A lysine on a helical face of the DUF2267 domain-containing protein from a Myxococcales bacterium was the most distinctive residue of the site studied here, supplying the only salt bridge to the starting nanobody. Nearby lay a phenylalanine and an isoleucine, along with several residues with small side chains. All structures and outcomes described below came from computational prediction and assessment of the interface, and none was measured.

The target sequence was: MPSLADALKDPQKKPAIVDDCLALIESEVKSKNFIIKAGYKTVSGFKPGFVRNVVSDLLPEFAKALEPLHEEAQSGGKDVVAHFSANAGRAADAMLSITDQKAERSTNGVVKKAYSTLRGTAKSNVEAAIPALARLVVKYSS

The starting nanobody sequence was: DVQLVESGGGLVQPGGSLRLSCAASESIIRFNTMAWYRQGPGEQRELVAVIFIDRSTYYADSVKGRFTISRDNAKNMVYLLMSNLRPEDTAVYYCNRLFGGPWGQGTQVTVSS

The two are predicted to dock like this:
């Protein structure tokens, strides 16, 4: 069965997946406090397409990190969105483990400072987005 | 590193106004964001206002409608116009880039009757 990770290897599918992820991010940011909104605008302004490139580069690693949760739902005959939502903490931790490592290795001081500033609330914000993310997993893994 | 010098603080009565200034050692047109933070007695430093190169602004709910951030790129200045000041606005005020450092000395604002 095709996975999200498999779909991301297809150069004709990947741009649509990235577009959907960008739309998800922008929708989530609209409901967040002014610090997150200002932070998102700051990062988006580094150069044209910066956020898109970051998403495009991270998605394969995120998809791989979320595979255990997806496989649990499939093998257990569970609704994927419900399973991800019930395990939003695990999903968020898996994703943040990846971004934590990327930020630690980054040589860009602004990126490191922005990440450390936002990290304290990152888990709860990622958890809130997990149901929407799970719908993307279902959309592109069938 | 850019050096930032805050000034314009002082003692004011509730309802009063102050205009804080932030002088930069380098051209601020290079920075997409400039921001004001404040740190009250025994509190952590908190973001108050942000202004972008395109002049769009963001404010903490506690100061929205009372404070105005602005930037003068030609003079390398950032300002915070504070009006209708309240005792809870008492703090040391700092300017910086959003996600920047290091911090300057700040400027003390005290709102007391």
């Amino acid at each position: 069965m095709p996975s999200l990770a498999d779909a991301l290897k297809d150069p004709q599918k990947k741009p649509a997946i990235v577009d959907d992820c960008l739309a998800l991010i922008e929708s989530e940011v609209k409901s967040k406090n002014f610090i997150i909104k200002a932070g998102y605008k700051t990062v988006s302004g580094f150069k044209p397409g910066f956020v898109r490139n970051v998403v495009s580069d991270l998605l394969p690693e995120f998809a791989k990190a979320l595979e255990p949760l997806h496989e649990e739902a499939q093998s257990g005959g569970k609704d994927v969105v419900a399973h991800f939502s019930a395990n939003a903490g695990r999903a968020a931790d898996a994703m943040l483990s990846i971004t934590d490592q990327k930020a630690e290795r980054s040589t860009n001081g602004v990126v490191k400072k922005a990440y450390s500033t936002l990290r304290g609330t990152a888990k709860s914000n990622v958890e809130a987005a997990i149901p929407a993310l799970a719908r993307l997993v279902v959309k592109y893994s069938s | 590193d850019v050096q930032l010098v805050e000034s314009g603080g002082g003692l004011v009565q509730p309802g009063g106004s102050l205009r804080l200034s932030c002088a930069a050692s380098e051209s601020i047109i290079r920075f997409n964001t400039m921001a004001w933070y404040r740190q009250g007695p025994g509190e952590q430093r908190e973001l108050v206002a942000v202004i972008f190169i395109d002049r769009s602004t963001y404010y903490a709910d506690s100061v929205k409608g009372r404070f105005t951030i602005s930037r003068d790129n030609a003079k390398n200045m950032v300002y915070l116009l504070m009006s209708n000041l309240r005792p809870e606005d008492t703090a040391v005020y700092y300017c910086n880039r959003l996600f920047g450092g290091p911090w300057g000395q700040g400027t003390q604002v005290t709102v007391s009757s």

Residues are numbered sequentially along each chain, without an antibody numbering scheme. In the starting complex, the lysine, target K41, paired with binder D54 and was also touched by F52 and Y58, all in CDR2. The binder's framework residues L47 and A60 lay against target F34, and T33 in CDR1 met target T42. From CDR3, L98 touched target A38, while F99 reached across two helical segments of the target. This design served as the initial lead, and each variant was made from the lead of the moment.

The first variant carried L98->Q, a swap of the CDR3 leucine that had rested on target A38. The modelled interaction became stronger. The glutamine lay against target T42 and formed a hydrogen bond with it. Elsewhere, binder T33 gained a hydrogen bond to the same threonine, V50 met target A38 and S56 hydrogen-bonded to target K41, while Y58 lost its contact with that lysine. The amide probably suited the threonine hydroxyl in a way that a hydrocarbon side chain could not. This variant became the current lead, and Q98 was carried forward.

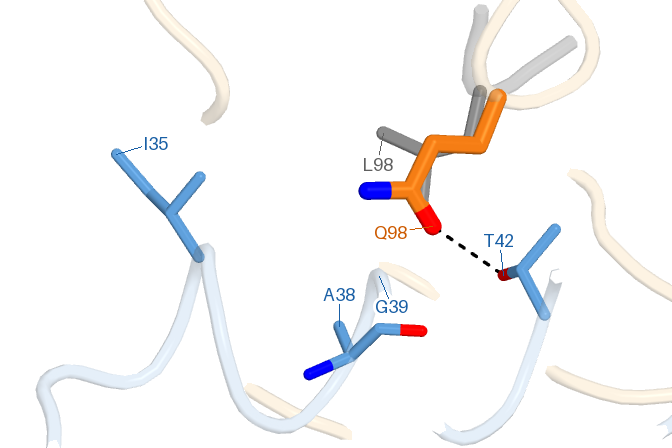
The L98->Q swap is shown beside target I35, A38, G39 and T42, with the old side chain in gray, the new one in orange and target residues in blue. Only one of the repeated predictions is pictured each time, with dashes for its possible hydrogen bonds; the text counts only contacts that most of the models share.

F99->Y added a hydroxyl to the CDR3 ring that touched target G39, T42, K113, A114 and T117. The calculation strongly disfavored it. No reliable binding pose emerged, so new contacts could not be assigned. The ring may have occupied a close-fitting, largely nonpolar space with neither room nor a partner for a hydroxyl.

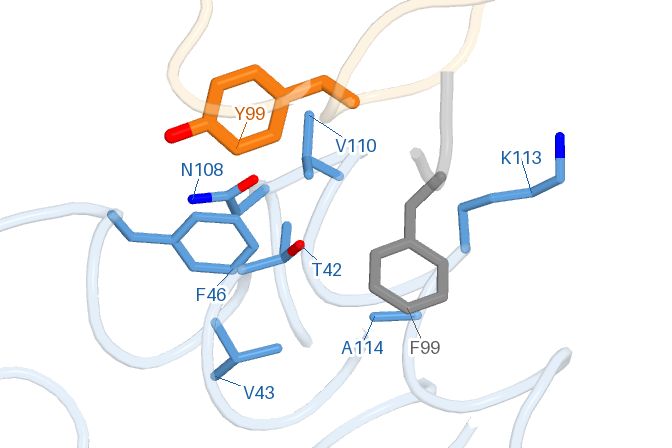
F99->Y is overlaid on the lead's pose, near target T42, V43, F46, V110, K113 and A114.

In CDR2, Y58->F removed the hydroxyl from a tyrosine lying against target K37 and A38. The modelled interaction was essentially unchanged. Phenylalanine kept both contacts and added one with target F34, which suggested that the hydroxyl contributed little and that reaching F34 was not in itself enough to help. The current lead retained its tyrosine.

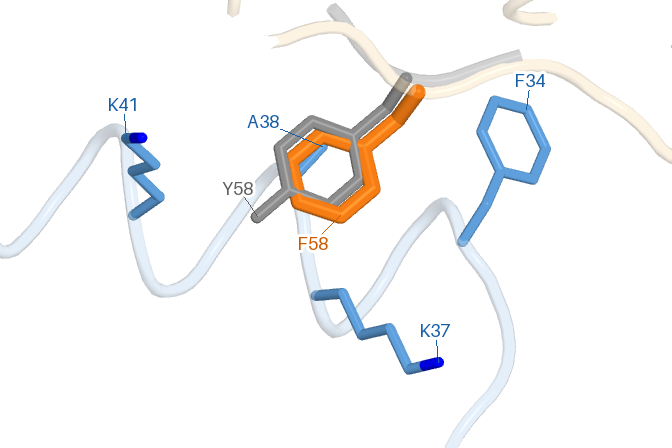
Y58->F is shown with target F34, K37, A38 and K41.

The swap D54->N placed a neutral amide where the binder's aspartate had formed the salt bridge with target K41. This made the modelled interaction far weaker, and the nanobody could no longer be placed on the target with confidence. Because asparagine is close to aspartate in size and shape, the loss of the negative charge was the likeliest cause. D54 was kept.

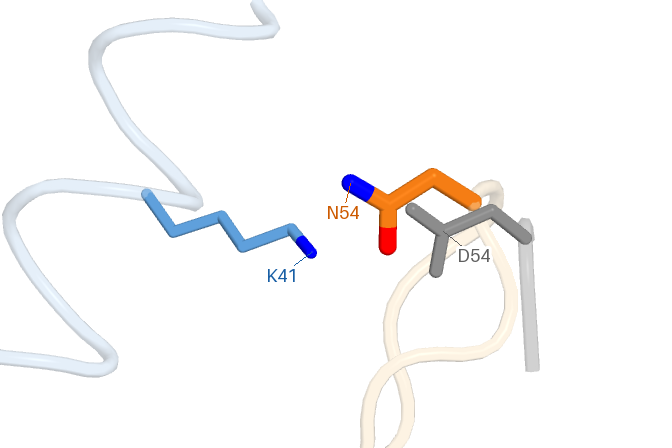
D54->N is superimposed on the lead's pose beside target K41.

Binder F52, which contacted target A38, K41 and T42, was changed in the variant F52->E. The swap was heavily disfavored by the calculation and yielded no dependable pose. Although a glutamate might in principle have paired with the lysine, it removed a broad nonpolar surface and put a second negative charge near binder D54. Either effect could have contributed.

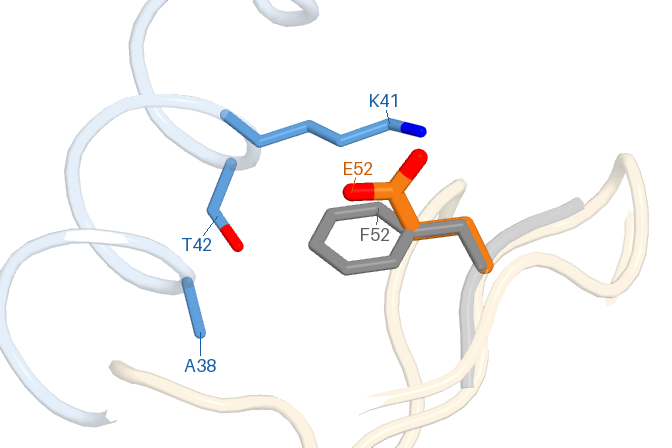
F52->E is drawn on the lead's pose with target A38, K41 and T42.

F99->G removed the whole binder side chain that had linked target G39 and T42 on one helix with K113, A114 and T117 on another. The modelled interaction weakened sharply, and the arrangement of the complex became uncertain. Glycine presumably left the space between the helices unfilled, and it may also have made CDR3 more flexible.

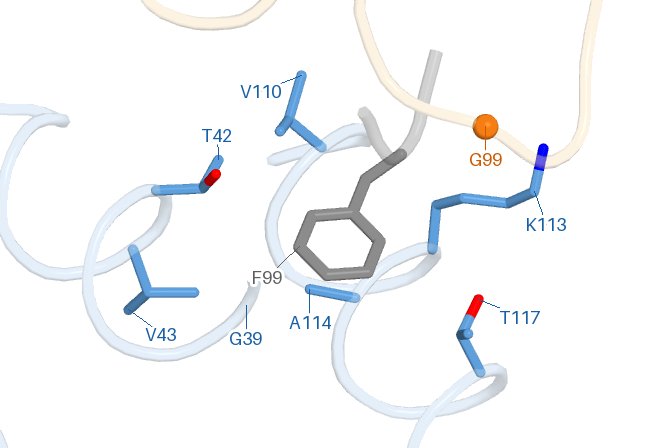
F99->G is placed on the lead's pose among target G39, T42, K113, A114 and T117.

With F99->R, the same ring between the two target helices gave way to a long, positively charged side chain. The calculation disfavored this variant by a wide margin and offered no trustworthy set of contacts. Arginine has ample bulk, but it probably matched the nonpolar space poorly and would have brought its charge close to that of target K113.

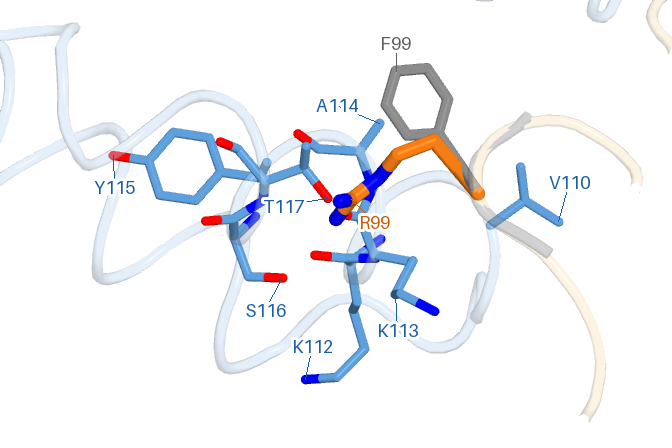
F99->R is overlaid on the lead's pose alongside target V110, K113, A114 and T117.

The variant F52->L put a smaller, still hydrophobic residue in place of the CDR2 ring that touched target A38, K41 and T42. The modelled interaction was much weaker, with no well-defined pose. Taken with the glutamate result, this implied that nonpolar character alone was insufficient. The size or flat face of the ring may have mattered, whether for supporting the target lysine or for shaping the binder's own surface.

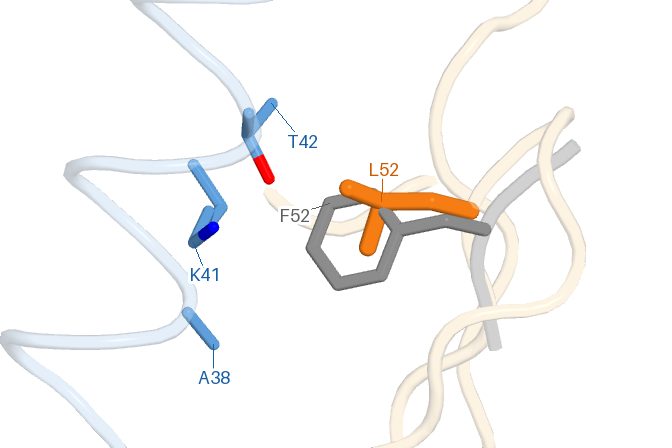
F52->L is shown next to target A38, K41 and T42.

F99->D introduced a short acidic side chain where the binder's phenylalanine had met target K113 and the surrounding helical surface. It was strongly disfavored by the calculation, which did not settle on a binding mode. Any attraction to the lysine was apparently too little to offset losing the ring and drawing a carboxylate out of water.

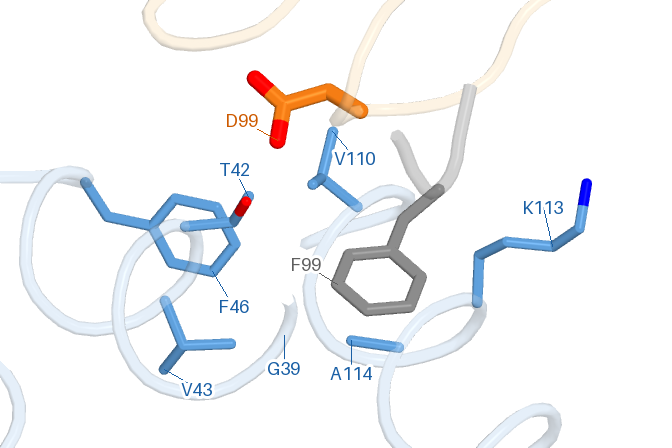
F99->D is superimposed on the lead's pose near target G39, T42, V43, K113 and A114.

In F99->T, a small, branched and uncharged residue replaced the ring that lay against target G39, T42, K113, A114 and T117. The modelled interaction became far weaker, and no credible complex was obtained. Threonine was probably too short to span the helices. Together, the swaps at this position pointed to a need for both the shape and the nonpolar character of phenylalanine, which stayed in the current lead.

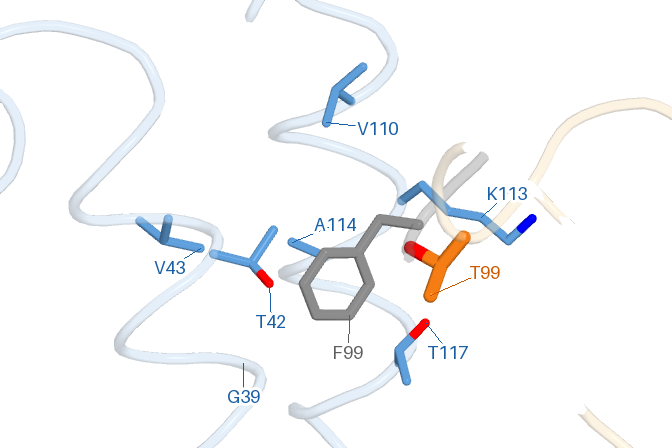
F99->T is drawn on the lead's pose with target G39, T42, K113, A114 and T117.

R97->F altered a CDR3 arginine that made no consistent contact with the target. The calculation disfavored the swap heavily and left the nanobody's placement unresolved. Interface contacts did not explain this result. One possibility was that the arginine helped hold the loop in a shape that presented the neighboring Q98 and F99.

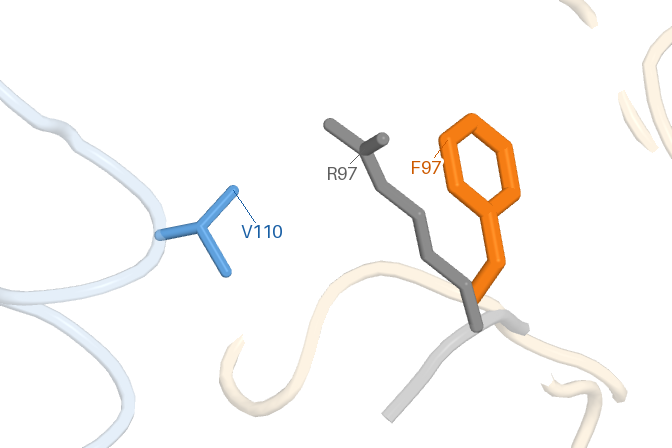
R97->F is placed on the lead's pose, with target V110 drawn.

The swap Q98->S shortened the binder residue that lay against target T42 and hydrogen-bonded to it, while keeping it polar. A much weaker modelled interaction resulted, without a pose reliable enough to inspect. Serine can form hydrogen bonds, but it probably could not reach the threonine or fill the space that glutamine had occupied.

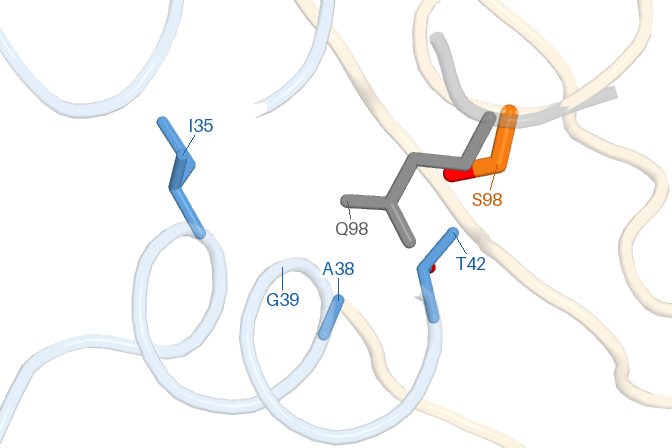
Q98->S is shown with target I35, A38, G39 and T42.

Y58->L exchanged the CDR2 tyrosine resting on target K37 and A38 for a branched aliphatic residue. This variant was favored by the calculation. Leucine kept both contacts and added target F34, while binder F52 lost its contacts with target A38 and T42 but stayed against K41. Since phenylalanine at position 58 had also reached F34 without benefit, the gain more likely reflected how the compact leucine fitted the helix surface. The variant, carrying Q98 and L58, became the current lead.

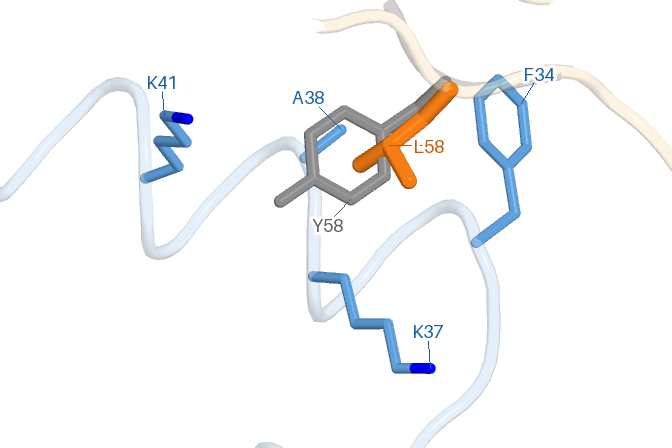
Y58->L is shown beside target F34, K37, A38 and K41.

In CDR1, N32->P replaced an asparagine that, in the current lead, hydrogen-bonded to the backbone of target K41. The modelled interaction grew stronger. Proline gave up that bond and instead lay against target G45 and F46, extending the nonpolar contact along the helix. This packing, perhaps aided by a stiffer loop, appeared to outweigh the lost bond. P32 was carried forward with Q98 and L58.

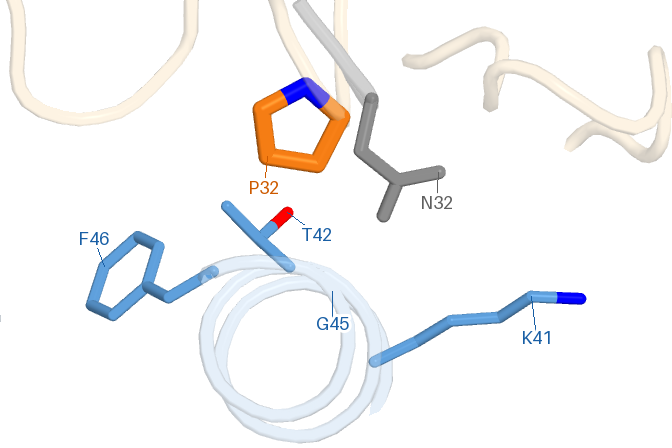
N32->P is shown with target K41, T42, G45 and F46.

L58->E put a negative charge in place of the binder leucine that touched target F34, K37 and A38. The modelled interaction became weaker. Glutamate retained only the contact with F34 and formed no salt bridge with K37, although binder F52 regained target A38. Despite its lysine, this patch seemed to act mainly as a nonpolar surface, and the leucine was kept.

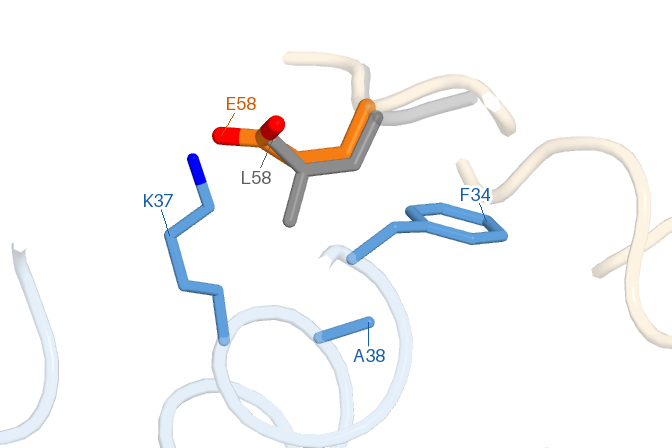
L58->E is shown next to target F34, K37 and A38.

Q98->F substituted an aromatic ring for the binder glutamine, which by then touched target A38 and T42 and still hydrogen-bonded to the latter. The calculation strongly disfavored it. The ring contacted target A38, G39 and T42, binder F52 regained target A38, and F99 reached target V43, but the hydrogen bond from position 98 was gone. The added contacts evidently did not compensate, possibly because a bulky ring covered the threonine hydroxyl without offering it a partner.

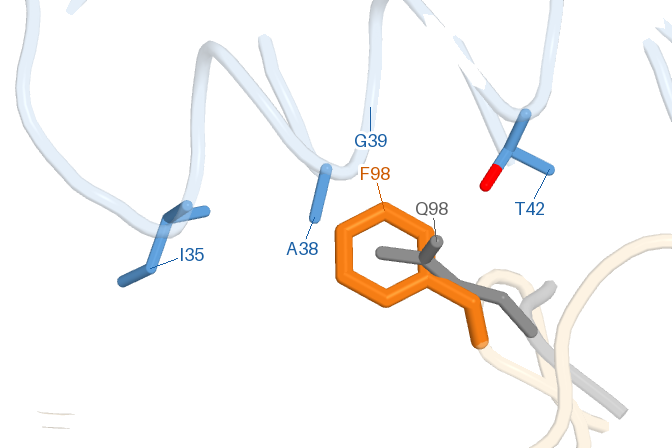
Q98->F is shown among target I35, A38, G39 and T42.

The best design overall was therefore N32->P/Y58->L/L98->Q. Its interface was confidently predicted, and its modelled interaction was far stronger than that of the starting nanobody.

Its sequence was: DVQLVESGGGLVQPGGSLRLSCAASESIIRFPTMAWYRQGPGEQRELVAVIFIDRSTLYADSVKGRFTISRDNAKNMVYLLMSNLRPEDTAVYYCNRQFGGPWGQGTQVTVSS

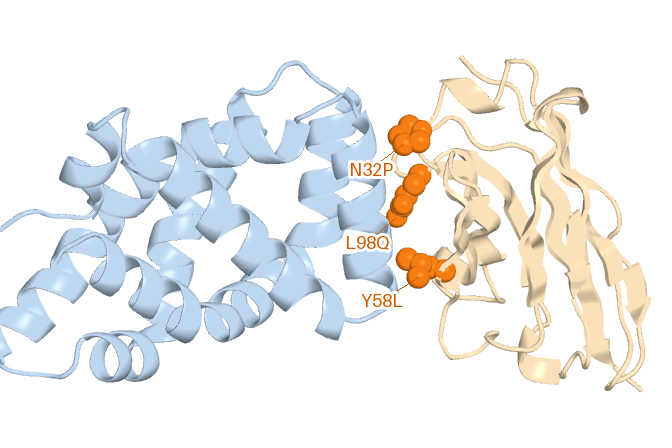
The whole final complex is shown with the target in pale blue, the binder in pale orange and the side chains of N32->P/Y58->L/L98->Q as orange spheres.

The predictions favored a binder that gave specific polar partners to target K41 and T42 and surrounded them with well-fitted nonpolar side chains. The lysine was best served by a negative charge at binder position 54, accompanied by a hydrogen bond from S56 and the aromatic ring of F52. The threonine was best served by a glutamine at position 98, long and polar enough to hydrogen-bond alongside T33. Position 99 called for phenylalanine to span the two helices, and beside it the backbone of G100 hydrogen-bonded to target K113. Around target F34, I35 and A38, the calculation preferred a compact hydrophobic leucine at position 58, in a patch shared with binder L47, V50 and A60. Toward target G45 and F46, it preferred proline at position 32.

The predictions argued against neutralizing binder D54, replacing the rings of F52 or F99, or putting either a short polar residue or a bulky aromatic one at position 98. They also disfavored adding acidic residues at packing positions merely because a target lysine lay nearby. Binder R97 was best left in place, even though it had no steady contact with the target.